# A minibinder against Limosilactobacillus Spx

Target, regulatory protein Spx from Limosilactobacillus: MVNLFFHTNDPSKRKAVQWLTQHGITVSQRNIEKEPLTTPEILDLLALSTDGTDDLISKRSHDTKALQMDARNLTINQLAQAIEKSPHILRNPIIFNDHKMVTGFDQEKMGVFISKHQRRLELNRLLANLKKGTPQVQTELI

Starting binder, 64 residues: MTAEEIARLFREHPRQFLAIGADYDPATGYHAWPIVLEDGTEAVAYLRVSDEGVEDVRVRRLSQ

The predicted pose of the binder on its target:
């Protein structure tokens, strides 16, 4: 099971839900406009982030641009409180489990949510399919 | 499949392998997949990509 937080039902959020469903992954969705994140929950997301604020903070949001004028002076708690007041500071969607997080929809990164067993099966199927569809030797000059 | 054949498929179709997920090392930028070669040898396929495409592909055999 993975968690998906969203503030906007945009194409990225819809693609992420579709991808998770197509891979048989149970997704728990939360509209954080209607059920706002608490400061502790936001701090937990920041702690899960690998690259810090770059993983979580949308650079394109109007509210993020206003925040960036003061970002050097904010404590982590002040940042979390700003996000609580304005969820659009966050990237959309935020997809995570206890160990991994992907923000936005990035098909090349979504595989972190597949179990190692399922990944092994999909790898073997992909290899077999590509071998079958690949002409031998002489056509590999492409 | 031999190590060379697997490496070729990773170079030719990197996005398809990335889409199924990998172990990833952010310090080196390599994605990794455990595999079994046709002779039964266990190995690991490594892939590193950039915005411009495939930077490196390696298949490293695990010793017995």
């Amino acid at each position: 099971m993975v968690n998906l937080f969203f503030h906007t039902n945009d194409p990225s959020k819809r693609k992420a839900v579709q991808w998770l469903t197509q891979h048989g992954i149970t997704v728990s969705q939360r509209n954080i406009e209607k059920e706002p994140l608490t400061t502790p929950e936001i701090l937990d997301l920041l702690a899960l982030s690998t690259d810090g604020t770059d993983d979580l903070i949308s650079k394109r949001s109007h509210d993020t641009k206003a925040l960036q004028m003061d970002a050097r002076n904010l404590t982590i708690n002040q940042l979390a409180q700003a996000i609580e007041k304005s969820p659009h500071i966050l990237r959309n969607p935020i997809i995570f489990n206890d160990h991994k997080m992907v923000t936005g929809f990035d098909q090349e990164k979504m595989g972190v949510f597949i179990s190692k067993h399922q990944r092994r099966l999909e790898l073997n199927r992909l290899l077999a399919n590509l071998k079958k569809g690949t002409p031998q030797v002489q056509t590999e000059l492409i | 499949m031999t190590a060379e054949e697997i490496a070729r498929l990773f170079r030719e179709h990197p996005r398809q392998f990335l889409a199924i997920g990998a172990d990833y090392d952010p310090a080196t930028g390599y994605h990794a997949w455990p595999i079994v070669l046709e002779d039964g040898t266990e190995a690991v396929a490594y892939l590193r990509v950039s915005d411009e495409g495939v930077e490196d592909v390696r298949v490293r055999r695990l010793s017995q």

The site lay mainly along the target's residues 100 to 131, where a short strand led into helical segments with both charged and nonpolar side chains. Below, T50 and residues numbered 100 or higher belong to the target, and all others to the binder. Every structure and effect on binding here was computed, and none was measured.

## The binder's helices and neighboring strands

Round 1 made the replacements Q16W+D23E+V36I, in helix 2 and strands 1 and 2. The starting design had no reliable docking position, so the old residues had no assignable partners. The variant was predicted to engage the target less tightly. Its placement was also uncertain, leaving no contacts to explain why.

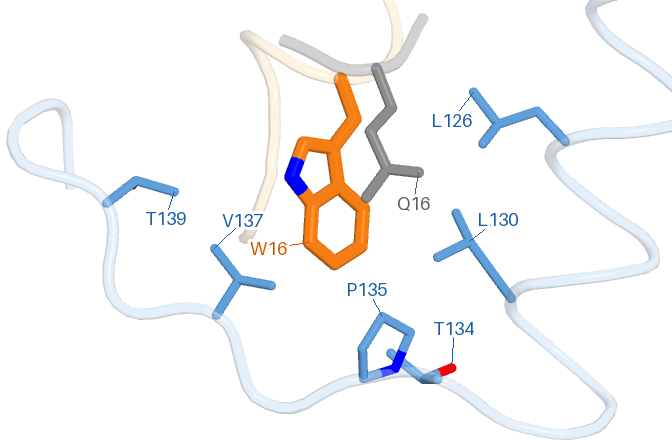
Q16W near target L126, L130 and P135, with the old side chain gray, the new one orange and target residues blue. Here and below, any dashes link polar atoms that lie close in one sampled model; the discussion ignores those that don't recur across predictions.

Round 2 tried R8N+L9Y+H13I in helix 1 and the following loop, again without known partners. Predicted binding deteriorated relative to the start. The variant did not dock convincingly, and no single replacement could be blamed.

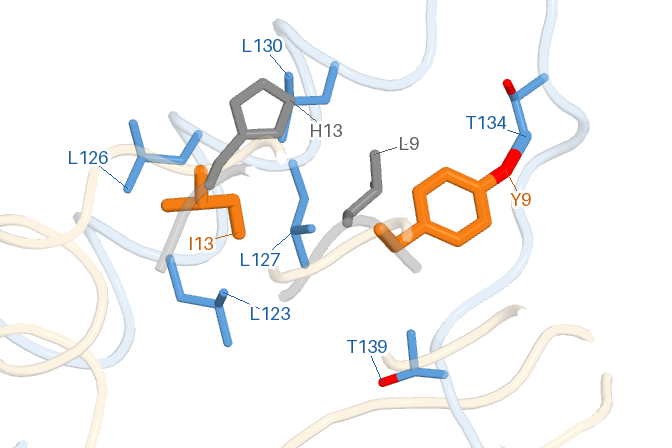
L9Y and H13I near target L126, L127 and L130, with the old binder laid onto the new pose.

Round 3 enlarged an aromatic residue in helix 2, also without known partners, through F17W. Predicted binding was reduced. The complex remained unresolved, so the cause was unclear.

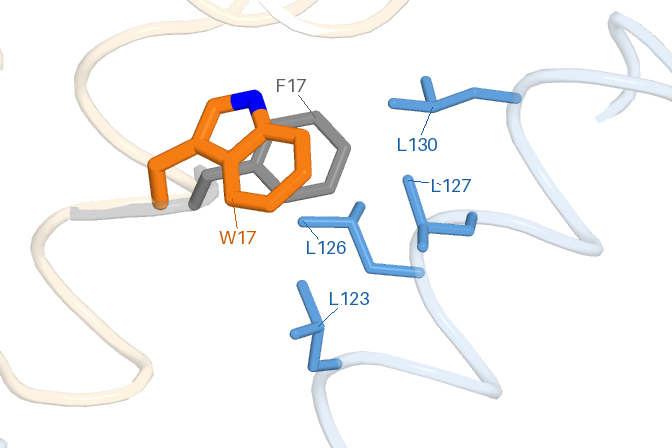
F17W near target L123, L126, L127 and L130.

Round 4 combined Q16E+Y24W, in helix 2 and strand 1, where neither old residue had an established contact. The binder improved in predicted binding and became the best design so far. It now had a credible pose, with E16 against L126 and W24 against K109. Tryptophan's broad ring may suit the long nonpolar stem of lysine, but the two replacements were not separated.

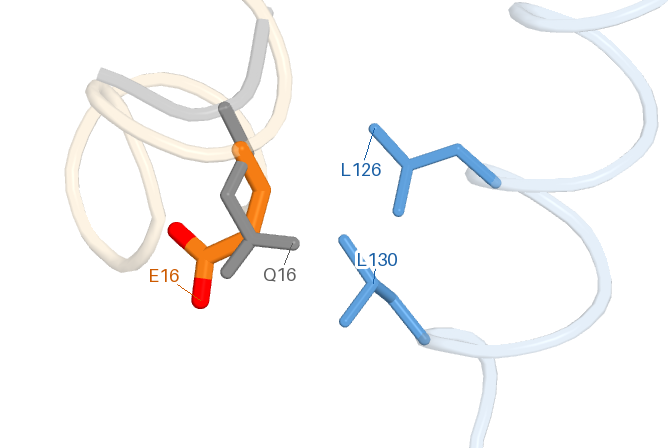
Q16E near target L126 and L130.

## Around the target's leucines

Round 5 tried H13Y on a loop residue that rested on L130. The variant was predicted to engage the target about as tightly as the best design so far, and was not kept. Tyrosine also lay on L130, apparently doing the same job.

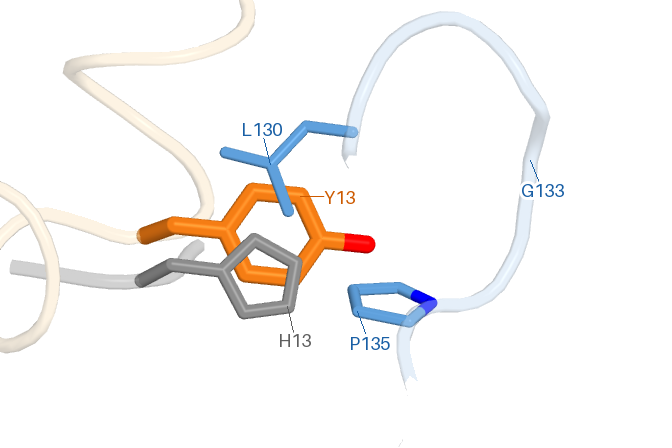
H13Y near target L130, G133 and P135.

Round 6 paired H13N+I35V, shrinking the residue on L130 and a strand 2 residue that grazed L123. Predicted binding deteriorated. The pose became uncertain, perhaps because smaller side chains covered the leucines less well.

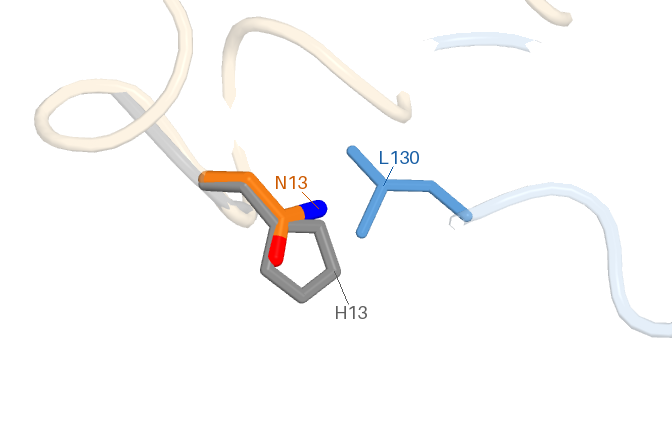
H13N near target L130, with the variant laid onto the earlier pose.

Round 7 made E16Y+F17Y+I35M. E16 had touched L126, I35 had brushed L123, and F17 had nestled among L123, L126, L127 and L130. Predicted binding fell sharply, and no dependable pose remained. Putting a hydroxyl among leucines at position 17 was a plausible cost, though the other replacements could have contributed.

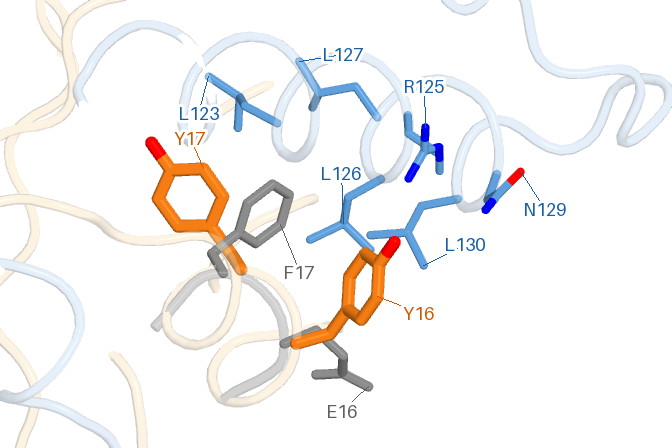
E16Y and F17Y near target L123, L126, L127 and L130, with the variant laid onto the earlier pose.

## The charged patch and the binder's sheet

Round 8 tested L18Y+A22Y. L18 in helix 2 had leaned on E108, while the loop backbone at A22 had hydrogen-bonded to R119. The binder was impaired in predicted binding. It no longer docked clearly, possibly because large rings crowded this region.

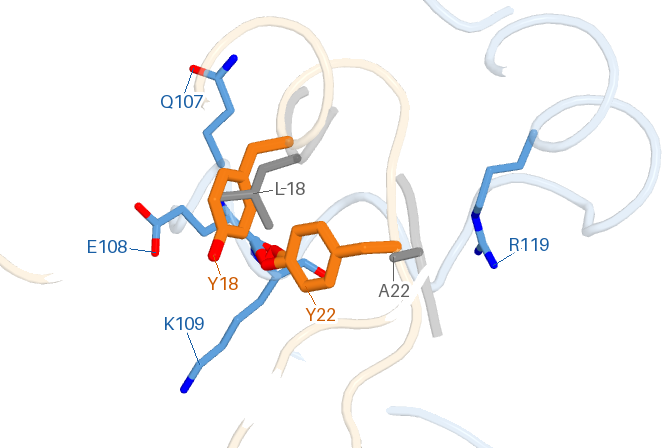
A22Y and L18Y near target E108, K109 and R119.

Round 9 introduced P34E in strand 2, where proline had only skimmed L123. This binder was predicted to engage the target more tightly and became the best design so far. E34 formed salt bridges with K116 and R120, so an acid seemed to complement this basic patch, and removing proline may also have helped the strand. Elsewhere, F10 reached L123, A22 made a backbone-to-backbone hydrogen bond with V112, and D23 switched its salt bridge from R119 to K100.

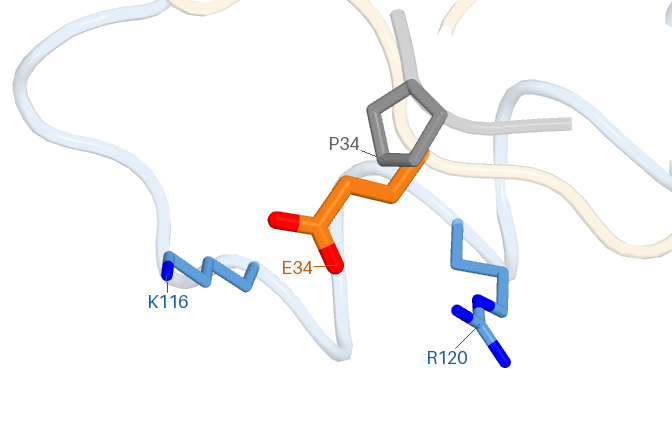
P34E near target K116 and R120.

Round 10 made A22G+A27Q+I35A. A22 had held the backbone bond to V112, loop residue A27 had no steady partner, and I35 had pressed on L123. Predicted binding improved greatly, making this the best design so far. G22 kept the backbone bond, Q27 met T50, and A35 made only slight contact with L123. D23 now lay against R119 and regained that salt bridge. Glycine may have let the loop settle closer, although this round could not apportion credit.

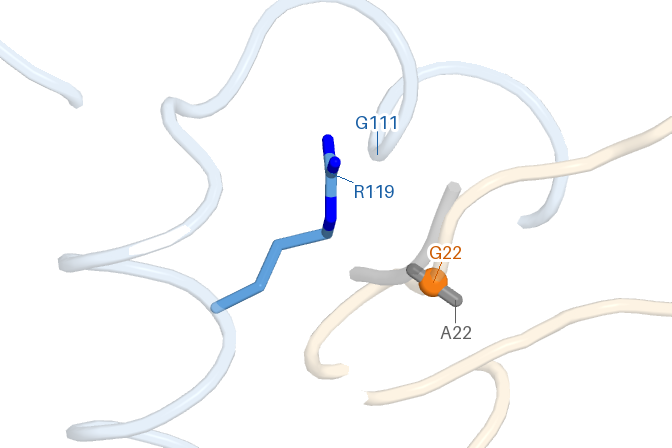
A22G near target G111 and R119.

Round 11 tried L18Y+A32Y, where L18 had contacted E108 and A32 in strand 2 had grazed R119. Predicted binding was greatly reduced. Y18 still touched E108, Y32 brushed K100, and L9 gained L127. These contacts did not account for the drop.

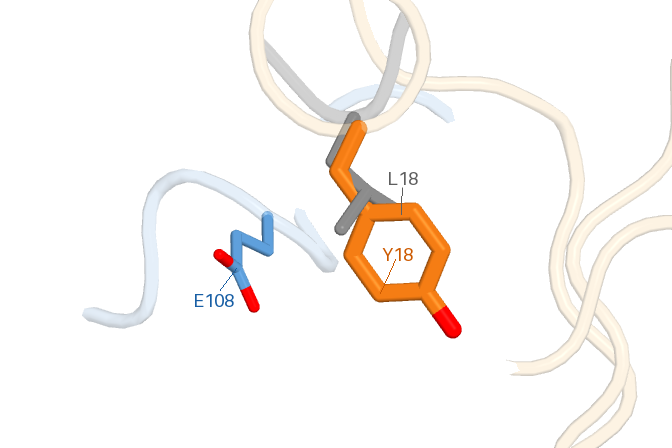
L18Y near target E108.

## The leucine face and its borders

Round 12 combined L9Y+F10M+E16F, at residues that had rested on L130, L123 and L126, respectively. The binder was impaired in predicted binding. Y9 stayed on L130 and F16 spread over L126, L130 and P135, but M10 had no steady partner and E34 stopped packing against K116. Those losses may have contributed, though no replacement was isolated.

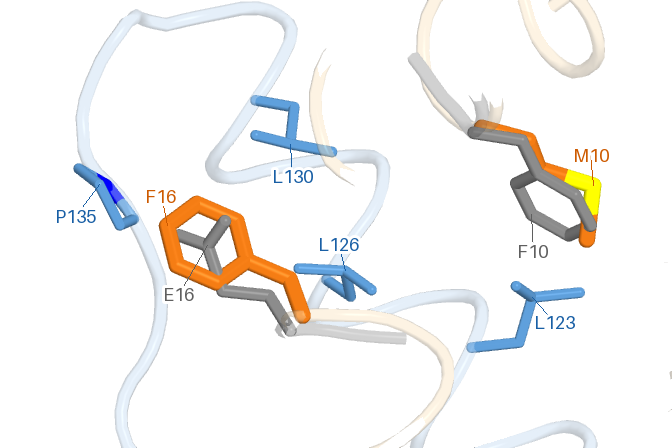
E16F and F10M near target L123, L126, L130 and P135.

Round 13 used E34D to shorten the acid that lay along K116 and paired with K116 and R120. The variant was predicted to engage the target about as tightly, and was not adopted. D34 kept only the K116 salt bridge, while L9 gained L127. The charge may have mattered more than the reach to R120.

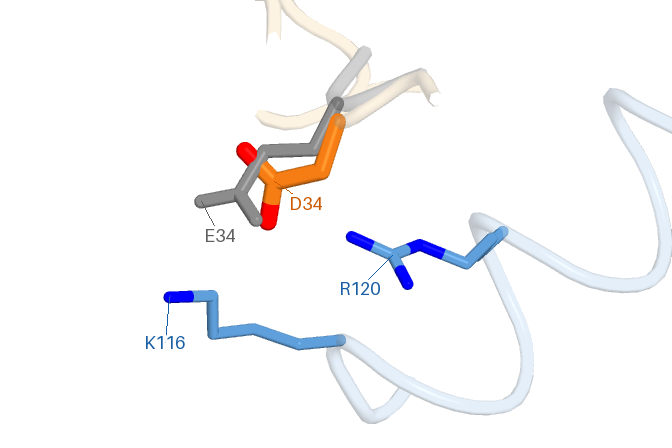
E34D near target K116 and R120.

Round 14 restored two earlier residues with G22A+A35I, at the backbone bond to V112 and the light contact with L123. Predicted binding deteriorated sharply. A22 kept its bond and I35 packed against L123, but D23 lost its R119 salt bridge and P26 left T50. Q27 alone evidently could not sustain the gain of round 10, and added bulk may have displaced the sheet.

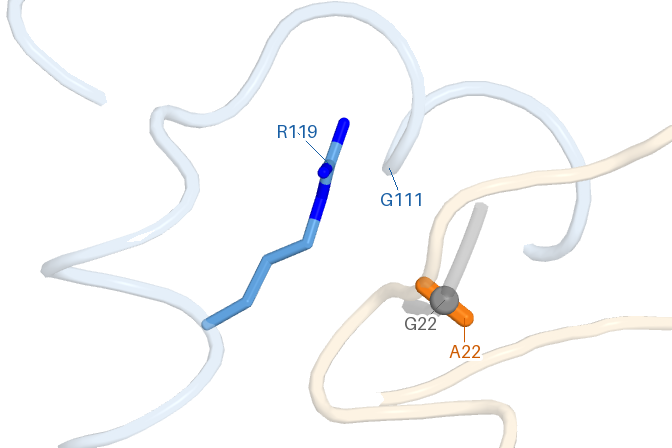
G22A near target G111 and R119.

Round 15 tried L9F+A35K, where L9 had lain on L130 and A35 had grazed L123. Predicted binding was essentially unchanged, so neither was kept. F9 covered L127, L130 and K131, while K35 touched L123 and L127 and hydrogen-bonded to N124. The extra contacts brought no net benefit, but showed that position 35 could hold a long side chain.

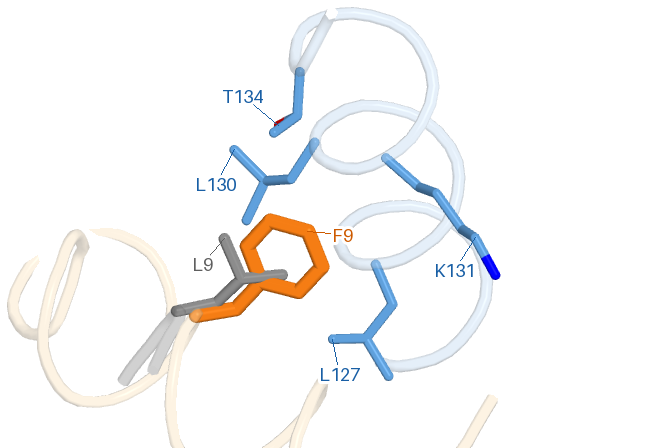
L9F near target L127, L130 and K131.

Round 16 used I6V to trim a helix 1 residue lying against L127. The binder was about the same in predicted binding, and I6 stayed. Valine scarcely reached L127, suggesting that this contact was peripheral.

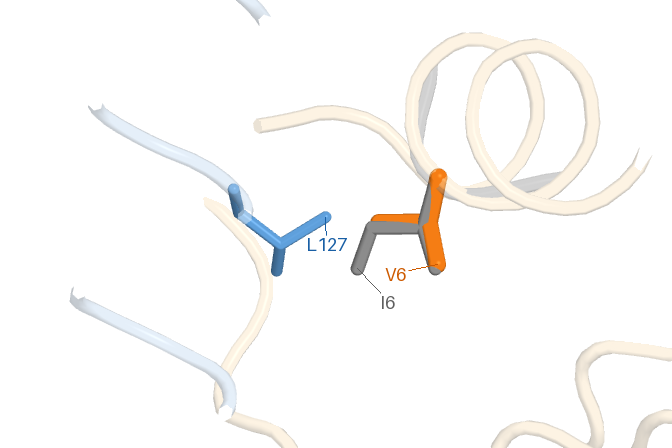
I6V near target L127.

## Helix 2 and the following loop

Round 17 made F17R+I20E+G22H. F17 had sat in the leucine cluster, I20 on E122 and L126, and G22 against the V112 backbone. The variant was predicted to engage the target far less tightly, and could not be placed reliably. Charges on a greasy surface, an acid beside E122 and bulk in the loop were all plausible causes.

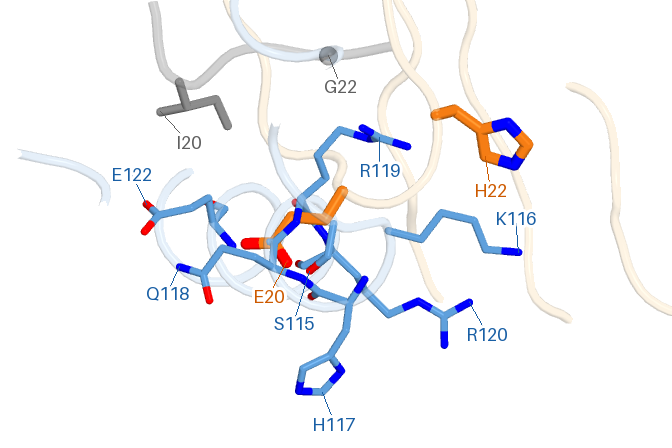
G22H and I20E near target K116, R119 and E122, with the variant laid onto the earlier pose.

Round 18 paired G22A+A35H, again at the V112 backbone bond and the edge of L123. Predicted binding deteriorated. A22 kept its bond, H35 touched L123 and hydrogen-bonded to N124, and the G21 backbone bonded to E122. As in round 14, however, D23 lost its salt bridge with R119. The shared G22A was the likelier cause, though it was never tested alone.

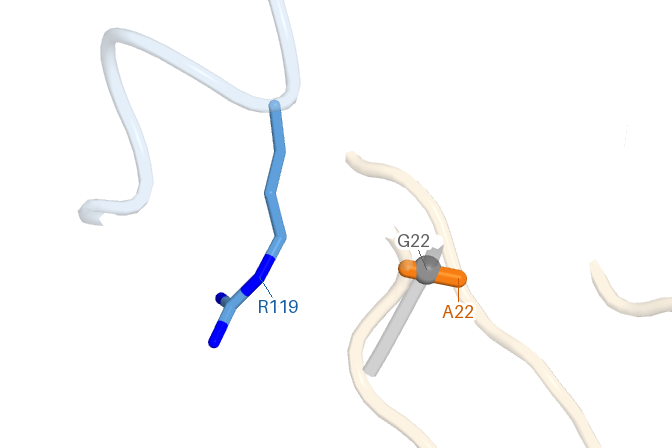
G22A near target R119.

Round 19 tested E16F by itself, replacing the glutamate on L126. Predicted binding was greatly reduced, and the pose became unreliable. Every variant with an aromatic residue here had fared worse, perhaps because this position needed to stay polar and partly exposed. The contacts did not explain why round 12 had suffered less.

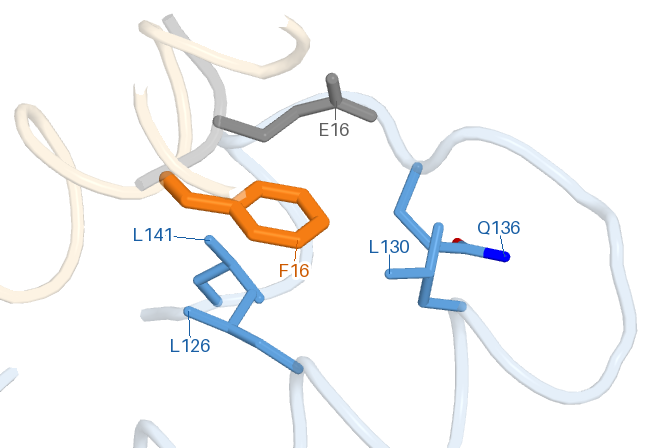
E16F near target L126 and L130.

## What this target wants from a binder

The overall best came from round 10 and carried Q16E+A22G+Y24W+A27Q+P34E+I35A. It had a confidently modelled interface and far better predicted binding than the start.

Its sequence: MTAEEIARLFREHPREFLAIGGDWDPQTGYHAWEAVLEDGTEAVAYLRVSDEGVEDVRVRRLSQ

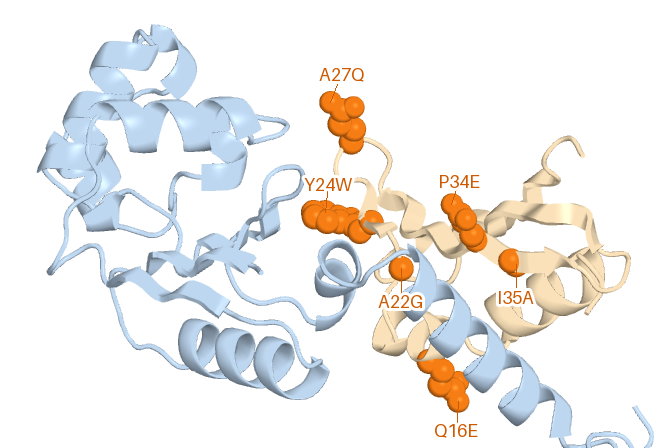
The whole final complex, with the target pale blue, the binder pale orange and side chains that differ from the start as orange spheres.

The predictions favored nonpolar cover for the target's L123, L126, L127 and L130, centered on binder F17 and supported by F10, I20 and W33. Positions 6, 9 and 13 tolerated similar side chains without gaining from them. Glutamate was the preferred residue among those tried at 16.

On the charged side, the predictions favored an acid at 34 facing K116 and R120, the clearest single gain. The best model also paired D23 with K100 and R119, E42 with R120, E5 with K131 and R15 with E108. W24 covered V102, K109 and V112, beside a glycine at 22 whose backbone bonded to V112.

The predictions argued against aromatics at 16 and replacing F17. From combined replacements only, they also discouraged tyrosine at 18 and anything larger than glycine at 22. Extra contacts alone were a poor guide to better predicted binding.